Researcher: The target is the bacterial adaptor protein ClpS core domain-containing protein, with this sequence: MNAIGIPELLERSAHQTQGAGRHRVVIHNNDTTSYEDVIMILIAATGCDTQEAVIETWEAHTFGQANVHFADVSECEDVALVISSIGVRTEVLPEWND

The starting minibinder is: RKKLEELLEFLILAVELLGGRVTVEVEKDSDDLYTIYFVDEESGDYFSFDFEDDDADDLQDEIEYALSENFPNVKFKFKNQ

Modelled complex:
């Protein structure tokens, strides 16, 4: 890619997030949004099948959070926006946390 | 018992969403820990949930009762049969 979106970071390494690592979308337990709504928004936002959405919804309920999507940061931010639209607390984090 | 009621509500929803050809298997992994398997008979795929409850000696019976009452036309299979 010849065009550089520079945010000014002075370093070309700042633009290697696409190649250096993927990001993950994490949803958190939500006491007020129904399981059905969470399952449906996961399918709509990530394109997963119903089985995956069901598992992710229960994991968030049981363990407090679940990883629901892995992609580059821009795609994860788009997914997180869709999921957050129904009130589910959602974060975009690097695929590994150390 | 709140966790059991939440689990049962979720299992009822899961069966409704996956359709009427689901086999449910319950496995006791330790004194407090269970794995509940959902087997989709149409695709042959399965997934599982961990469930932790300190008073779960009746877990299979509770699940069987709740699912049979909500889905009398759905076939359920339990591992200890």
């Amino acid at each position: 890619m010849n065009a550089i979106g520079i945010p000014e970071l002075l370093e070309r390494s700042a633009h290697q997030t696409q190649g250096a690592g993927r990001h993950r979308v994490v949803i958190h337990n939500n006491d007020t949004t129904s399981y059905e709504d969470v399952i449906m928004i996961l399918i709509a936002a990530t394109g997963c099948d119903t089985q995956e959405a069901v598992i992710e919804t229960w994991e968030a309920h049981t363990f407090g959070q679940a990883n629901v999507h892995f992609a580059d940061v821009s795609e994860c931010e788009d997914v997180a926006l869709v999921i957050s639209s129904i009130g589910v607390r959602t974060e975009v984090l690097p695929e590994w946390n150390d | 018992r709140k966790k059991l009621e939440e689990l049962l509500e979720f299992l009822i929803l899961a069966v409704e969403l996956l359709g009427g050809r689901v086999t449910v298997e319950v496995e006791k992994d330790s004194d407090d820990l269970y794995t509940i398997y959902f087997v989709d008979e149409e695709s042959g795929d399965y997934f599982s949930f961990d469930f932790e409850d300190d008073d779960a000696d009746d877990l299979q019976d509770e699940i069987e009762y709740a699912l049979s009452e909500n889905f009398p036309n759905v076939k359920f299979k339990f591992k200890n049969q």

Modeller: Everything said here about structures and binding comes from computational predictions, with nothing measured.

Researcher: What does Glu6Asp do in the binder's first helix?

Modeller: The mutant comes out about level with the starting design in the prediction, so it is not kept. Glu6 lies against the target's His61 and hydrogen-bonds to it, whereas the shorter aspartate only grazes the target's Tyr35, Trp58 and His61. That hydrogen bond seems to contribute little.

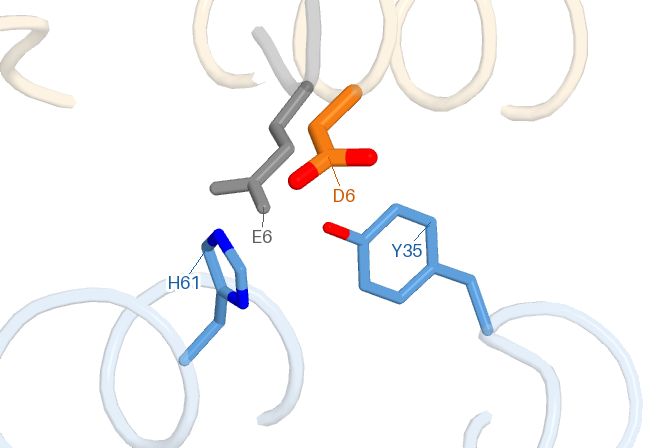
Glu6Asp near the target's Tyr35 and His61, with the old side chain gray, the new one orange and target residues blue. In every panel, a dashed line is a polar contact in that particular model; the text goes by what most predictions agree on, which may be fewer bonds.

Researcher: And Leu13Val, further along that helix?

Modeller: It is expected to be a stronger binder and becomes the parent sequence. Leucine touches the target's Tyr35, Glu36 and Ile39; valine keeps only the first two. However, the binder's Glu9, Ala14 and Leu17 gain contacts with the target's Tyr35, Val54 and Glu36, respectively. The smaller side chain may let the helix settle closer.

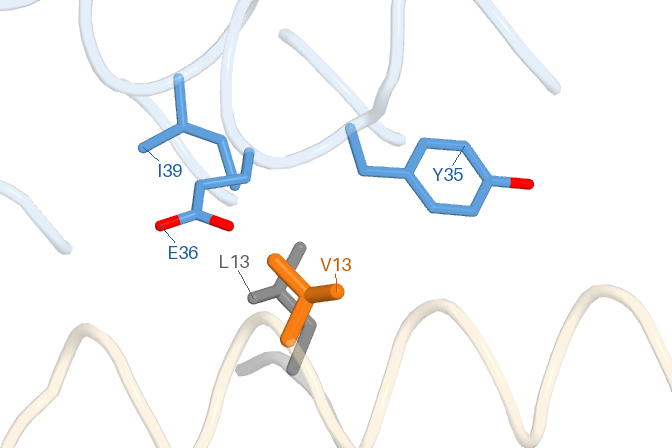
Leu13Val beside the target's Tyr35, Glu36 and Ile39.

Researcher: How does Glu16Lys/Val39Ile fare?

Modeller: This pair comes out ahead in the prediction, and both substitutions are carried forward. In the first helix, Glu16 has no lasting target contact, but lysine forms a salt bridge with the target's Glu36. Binder position 39, in the second strand, stays off the interface with either residue. The new charge pairing is the likelier cause, though it is not tested alone.

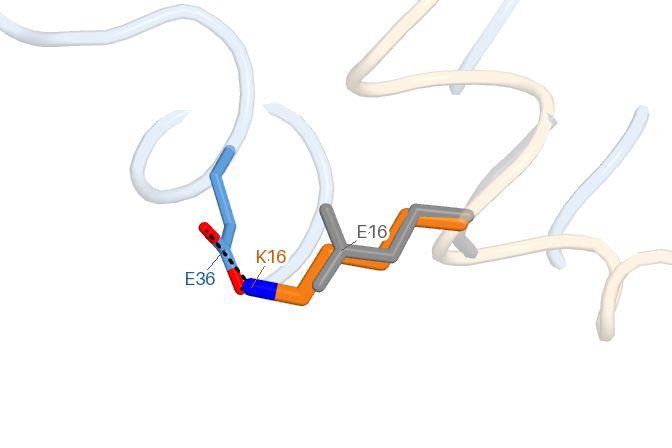
Glu16Lys with the target's Glu36.

Researcher: What about Glu9Asp/Phe10Glu, both in the first helix?

Modeller: The mutant is expected to be a far weaker binder, and it has no reliably predicted placement on the target. In the parent sequence, Glu9 rests on the target's Tyr35, while Phe10 contacts Tyr35, Val54, Thr57 and Trp58. Putting a charge into that largely nonpolar patch is probably costly, although the two effects cannot be separated.

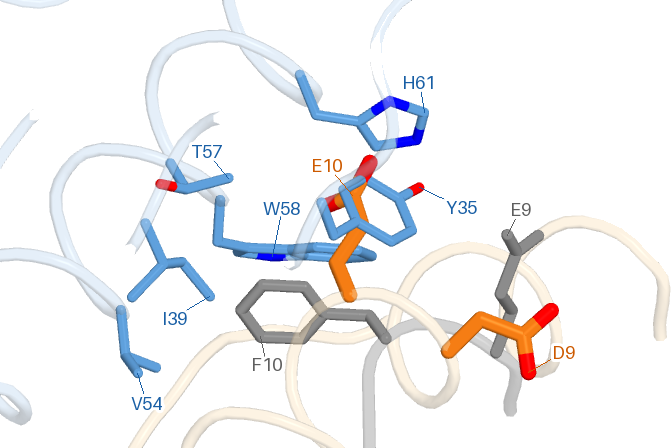
Glu9Asp/Phe10Glu overlaid on the parent's pose, with target residues including Tyr35, Val54 and Trp58.

Researcher: Does Ser48Tyr, in the third strand, change anything?

Modeller: Predicted binding is essentially unchanged, and the serine stays. Neither side chain makes a persistent target contact, so the added ring apparently has nothing to grip.

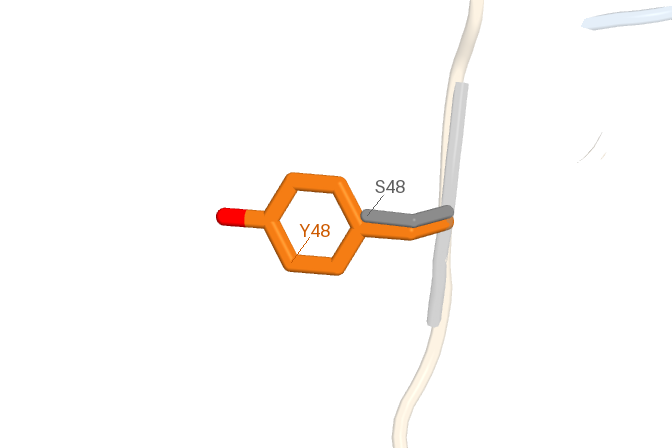
Ser48Tyr, with no target residue close enough to be drawn.

Researcher: What happens with Val13Leu, which restores the original residue?

Modeller: It falls far behind the parent sequence in the prediction. Leucine regains the target's Ile39, but the binder's Ala14 loses the target's Val54, and both the Lys16 salt bridge and the Leu17 contact with the target's Glu36 disappear. This supports the idea that extra bulk here keeps neighbouring residues from their partners.

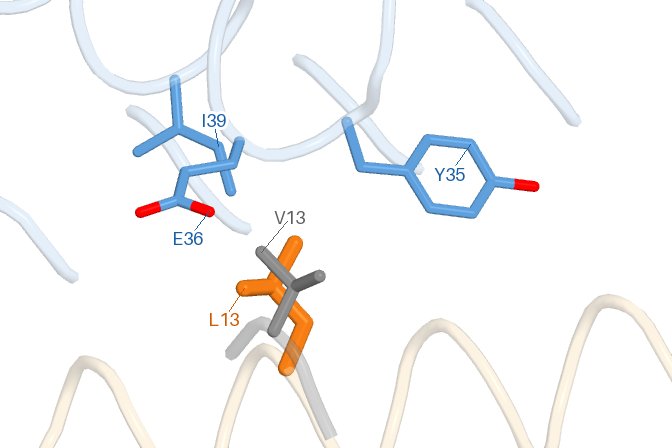
Val13Leu beside the target's Tyr35, Glu36 and Ile39.

Researcher: And Leu7Tyr, early in the first helix?

Modeller: A weaker binder is expected, so Leu7 remains. Both residues lie against the target's Trp58, but with tyrosine the binder loses hydrogen bonds from Glu6 to His61 and from the Asp50 backbone to Trp58. Its Ala14 also leaves the target's Val54. The long, polar-tipped ring may shift how the binder sits.

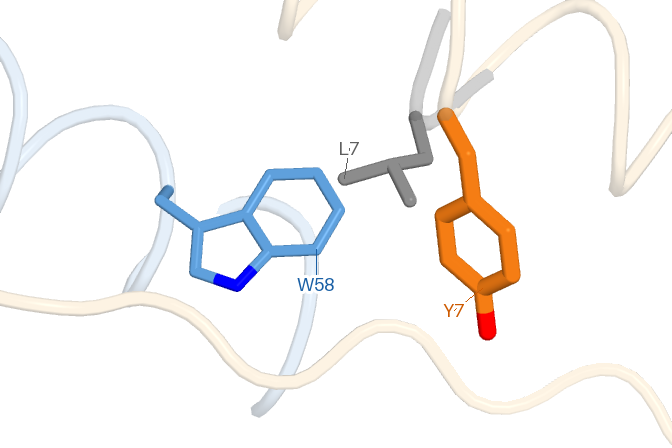
Leu7Tyr next to the target's Trp58.

Researcher: What does the prediction say for Phe49Ile, in the third strand?

Modeller: It comes out far ahead and becomes the parent sequence. Phenylalanine and isoleucine both contact the target's Trp58, so the contacts do not explain the gain. Isoleucine is compact, nonpolar and well suited to strands, which might improve the fit or steady the binder's sheet.

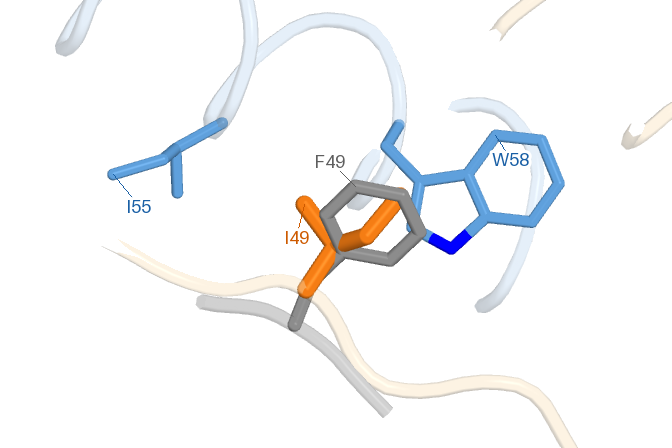
Phe49Ile with the target's Ile55 and Trp58.

Researcher: How about Arg1Asp/Glu9Asp/Glu41Asn/Asp50Pro?

Modeller: This mutant is expected to be a stronger binder, and all four substitutions are kept. Binder positions 1 and 41 lie in loops and have no regular target contact before or after. Asp9 only brushes the target's Tyr35, where glutamate rested against it. In the third strand, Pro50 preserves the backbone hydrogen bond to the target's Trp58 and adds packing against it. Proline on tryptophan is a favorable pairing, but no substitution can be credited individually.

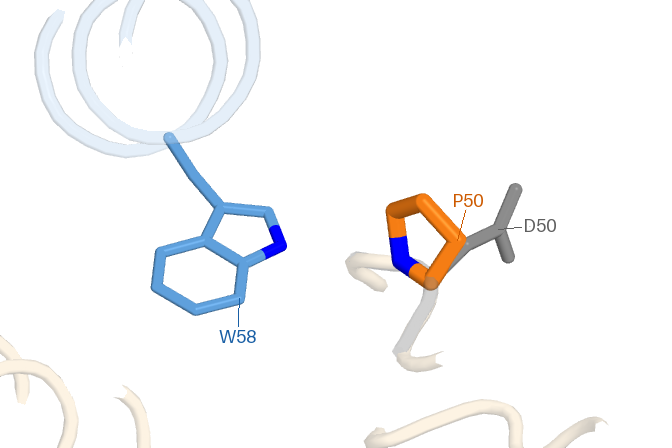
Asp50Pro against the target's Trp58.

Researcher: What comes of Phe10Thr/Val13Ile/Leu17His/Phe47Ser?

Modeller: It lands far behind in the prediction, with no dependable binding position. In the parent sequence, Phe10 and Val13 cover the area around the target's Tyr35. The binder's Leu17 contacts the target's Glu36, Ile39 and Met40, and Phe47, in the third strand, contacts Gln51, Val54 and Ile55. Three of these nonpolar residues become polar while position 13 grows, so there are several plausible causes.

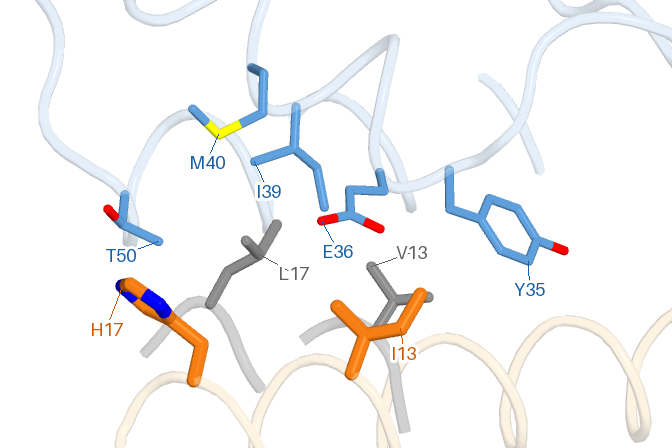
Val13Ile/Leu17His overlaid on the parent's pose, with target residues including Glu36, Ile39 and Met40.

Researcher: And Glu6Arg/Phe47Trp?

Modeller: The pair is expected to be a weaker binder and is set aside. Arg6 still touches the target's His61 but lacks glutamate's hydrogen bond. Trp47 retains the target's Gln51, Val54 and Ile55 and adds a hydrogen bond to Gln51. Either the reversed charge or the larger ring could be responsible; an extra hydrogen bond does not guarantee a gain.

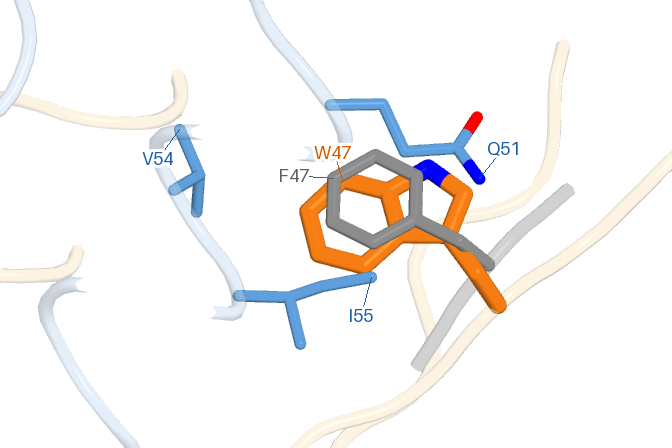
Phe47Trp with the target's Gln51, Val54 and Ile55.

Researcher: Where does Asp9Met/Phe10Leu/Val13Met/Phe47Ser stand?

Modeller: Far behind the parent sequence in the prediction, and too uncertainly placed to assign new contacts. Asp9 has little contact to lose, but the mutant removes both phenylalanine rings flanking the target's Val54 and lengthens the binder's residue 13. Lost packing and crowding could both contribute.

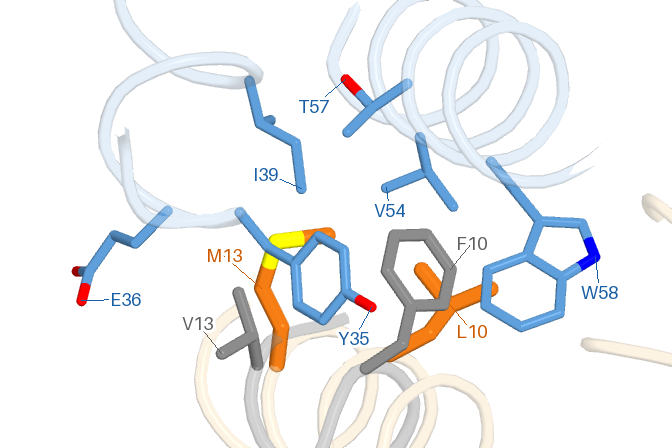
Phe10Leu/Val13Met overlaid on the parent's pose, with target residues including Tyr35, Glu36 and Trp58.

Researcher: What is the effect of Lys16Arg?

Modeller: The two are expected to bind about equally well, and lysine is retained. Arginine forms the same salt bridge with the target's Glu36, suggesting that either long, positive side chain serves.

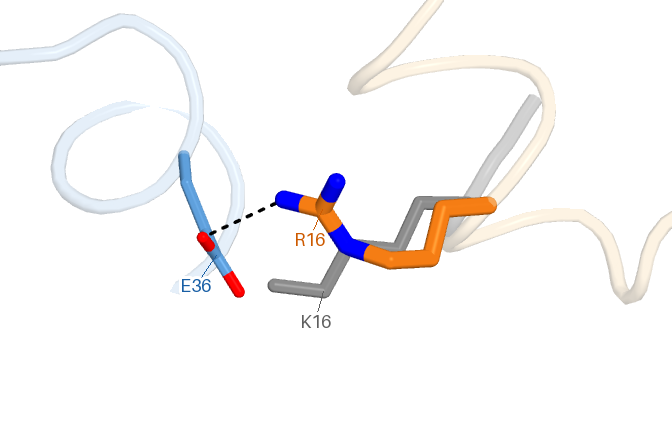
Lys16Arg with the target's Glu36.

Researcher: How does Leu7Tyr/Asp9Trp/Phe47Tyr/Pro50Tyr do?

Modeller: A much weaker binder is expected, and no trustworthy arrangement of the complex emerges. The mutant replaces Leu7 and Pro50, both resting on the target's Trp58. It also adds bulk near the target's Tyr35 and a hydroxyl to the ring over Val54 and Ile55. Leu7Tyr is already unfavorable alone, and the other changes may add crowding.

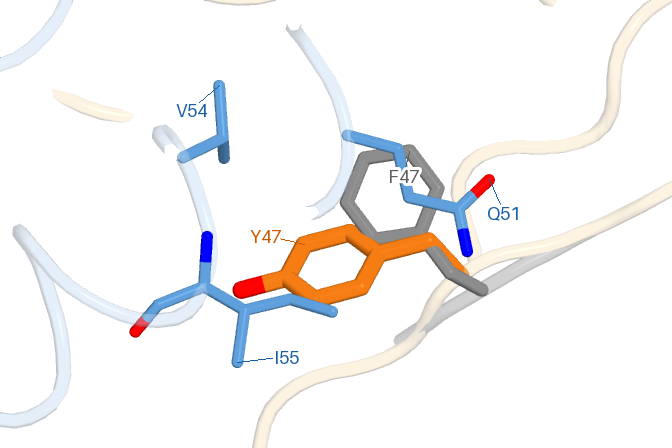
Phe47Tyr overlaid on the parent's pose, with the target's Gln51, Val54 and Ile55.

Researcher: And Leu7Phe?

Modeller: It draws level in the prediction, leaving the parent sequence unchanged. Phenylalanine meets the target's Trp58 just as leucine does. A ring therefore seems acceptable, and tyrosine's difficulty may lie in its hydroxyl, although that substitution is made in an earlier parent.

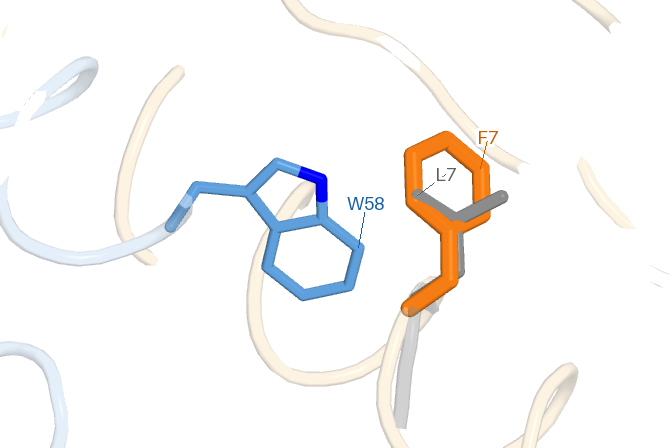
Leu7Phe next to the target's Trp58.

Researcher: What does Ile49Asn do?

Modeller: The prediction puts it far behind. Asparagine still touches the target's Trp58, so the contact alone does not account for the drop. It is similar in size to isoleucine but polar and less suited to a strand. Together with the phenylalanine result, this suggests the position needs to be both compact and hydrophobic.

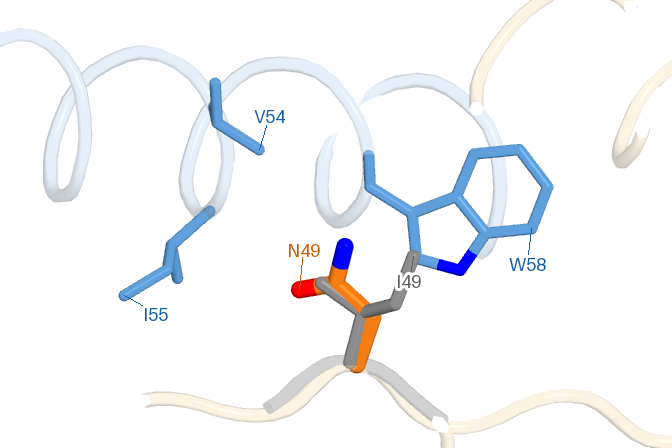
Ile49Asn with the target's Val54, Ile55 and Trp58.

Researcher: What about Phe10Trp?

Modeller: This one is expected to be a weaker binder. Tryptophan keeps the target's Tyr35, Val54 and Trp58 and hydrogen-bonds to the Val54 backbone, while the binder's Phe51 gains contact with Trp58. However, the contact with the target's Thr57 is lost. The larger ring may fit the site less closely despite those additions.

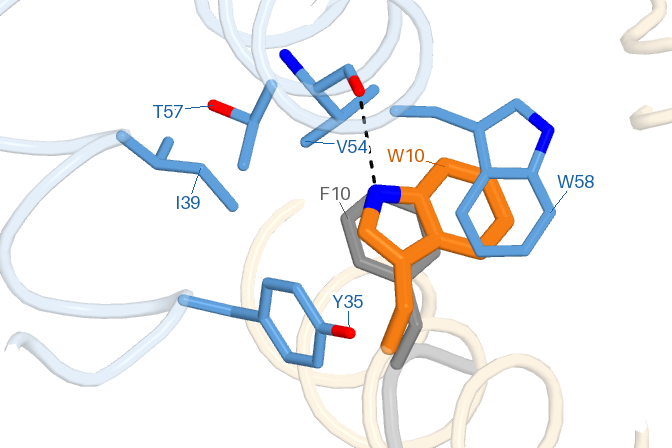
Phe10Trp among target residues including Tyr35, Val54, Thr57 and Trp58.

Researcher: And Phe10Leu by itself?

Modeller: It also comes out behind in the prediction, so Phe10 stays. Leucine reaches the target's Tyr35 and Trp58 but misses Val54 and Thr57. With both a smaller and a larger hydrophobic residue doing worse, the site appears to match phenylalanine's shape.

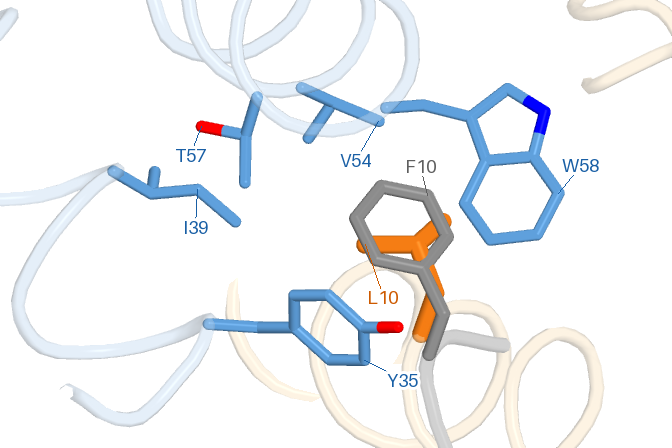
Phe10Leu among target residues including Tyr35, Val54, Thr57 and Trp58.

Researcher: How does Glu6Asp/Leu7Arg/Leu17Met/Phe51Tyr compare?

Modeller: It is expected to be a far weaker binder, though the contacts do not show why. Asp6 hydrogen-bonds to the target's Tyr35 as well as His61, Arg7 still touches Trp58, and Met17 keeps leucine's partners. In the third strand, Tyr51 leans on the target's Trp58, which phenylalanine only skims. Burying a charge at binder position 7 is one possible cost, but nothing isolates it.

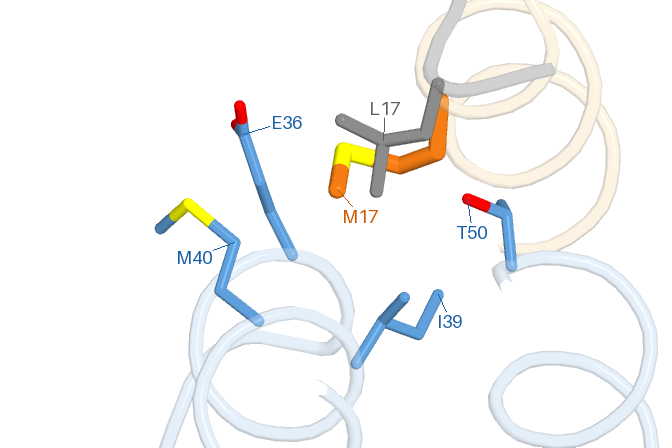
Leu17Met with the target's Glu36, Ile39, Met40 and Thr50.

Researcher: Which design is best overall?

Modeller: The one carrying Arg1Asp/Glu9Asp/Leu13Val/Glu16Lys/Val39Ile/Glu41Asn/Phe49Ile/Asp50Pro. It is expected to be a far stronger binder than the starting design, and its interface is predicted with confidence.

Its sequence is: DKKLEELLDFLIVAVKLLGGRVTVEVEKDSDDLYTIYFIDNESGDYFSIPFEDDDADDLQDEIEYALSENFPNVKFKFKNQ

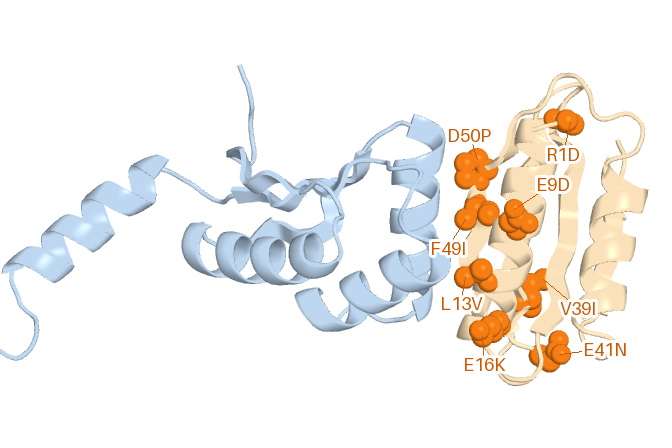
The whole final complex, with the target pale blue, the binder pale orange and side chains that differ from the start as orange spheres.

Researcher: What does this target want from a binder?

Modeller: The predictions favor closely fitted nonpolar side chains on its helical surface, supplied by the binder's first helix and third strand. Binder position 10 prefers phenylalanine, spanning the target's Tyr35, Val54, Thr57 and Trp58. Around Trp58, they favor leucine or phenylalanine at binder position 7 and isoleucine at 49, with Pro50 adding packing and a backbone hydrogen bond. The binder's Phe47 covers the target's Val54 and Ile55, and Leu17 covers Ile39 and Met40, though neither is varied alone.

Binder position 13 does better with valine than leucine, apparently letting its neighbours reach the target. Lysine or arginine at 16 pairs with the target's Glu36, while the bond from the binder's Glu6 to the target's His61 looks less important. The predictions argue against extra bulk at binder positions 10, 13 and 49, a smaller residue at 10, and polar groups at 7 or 49.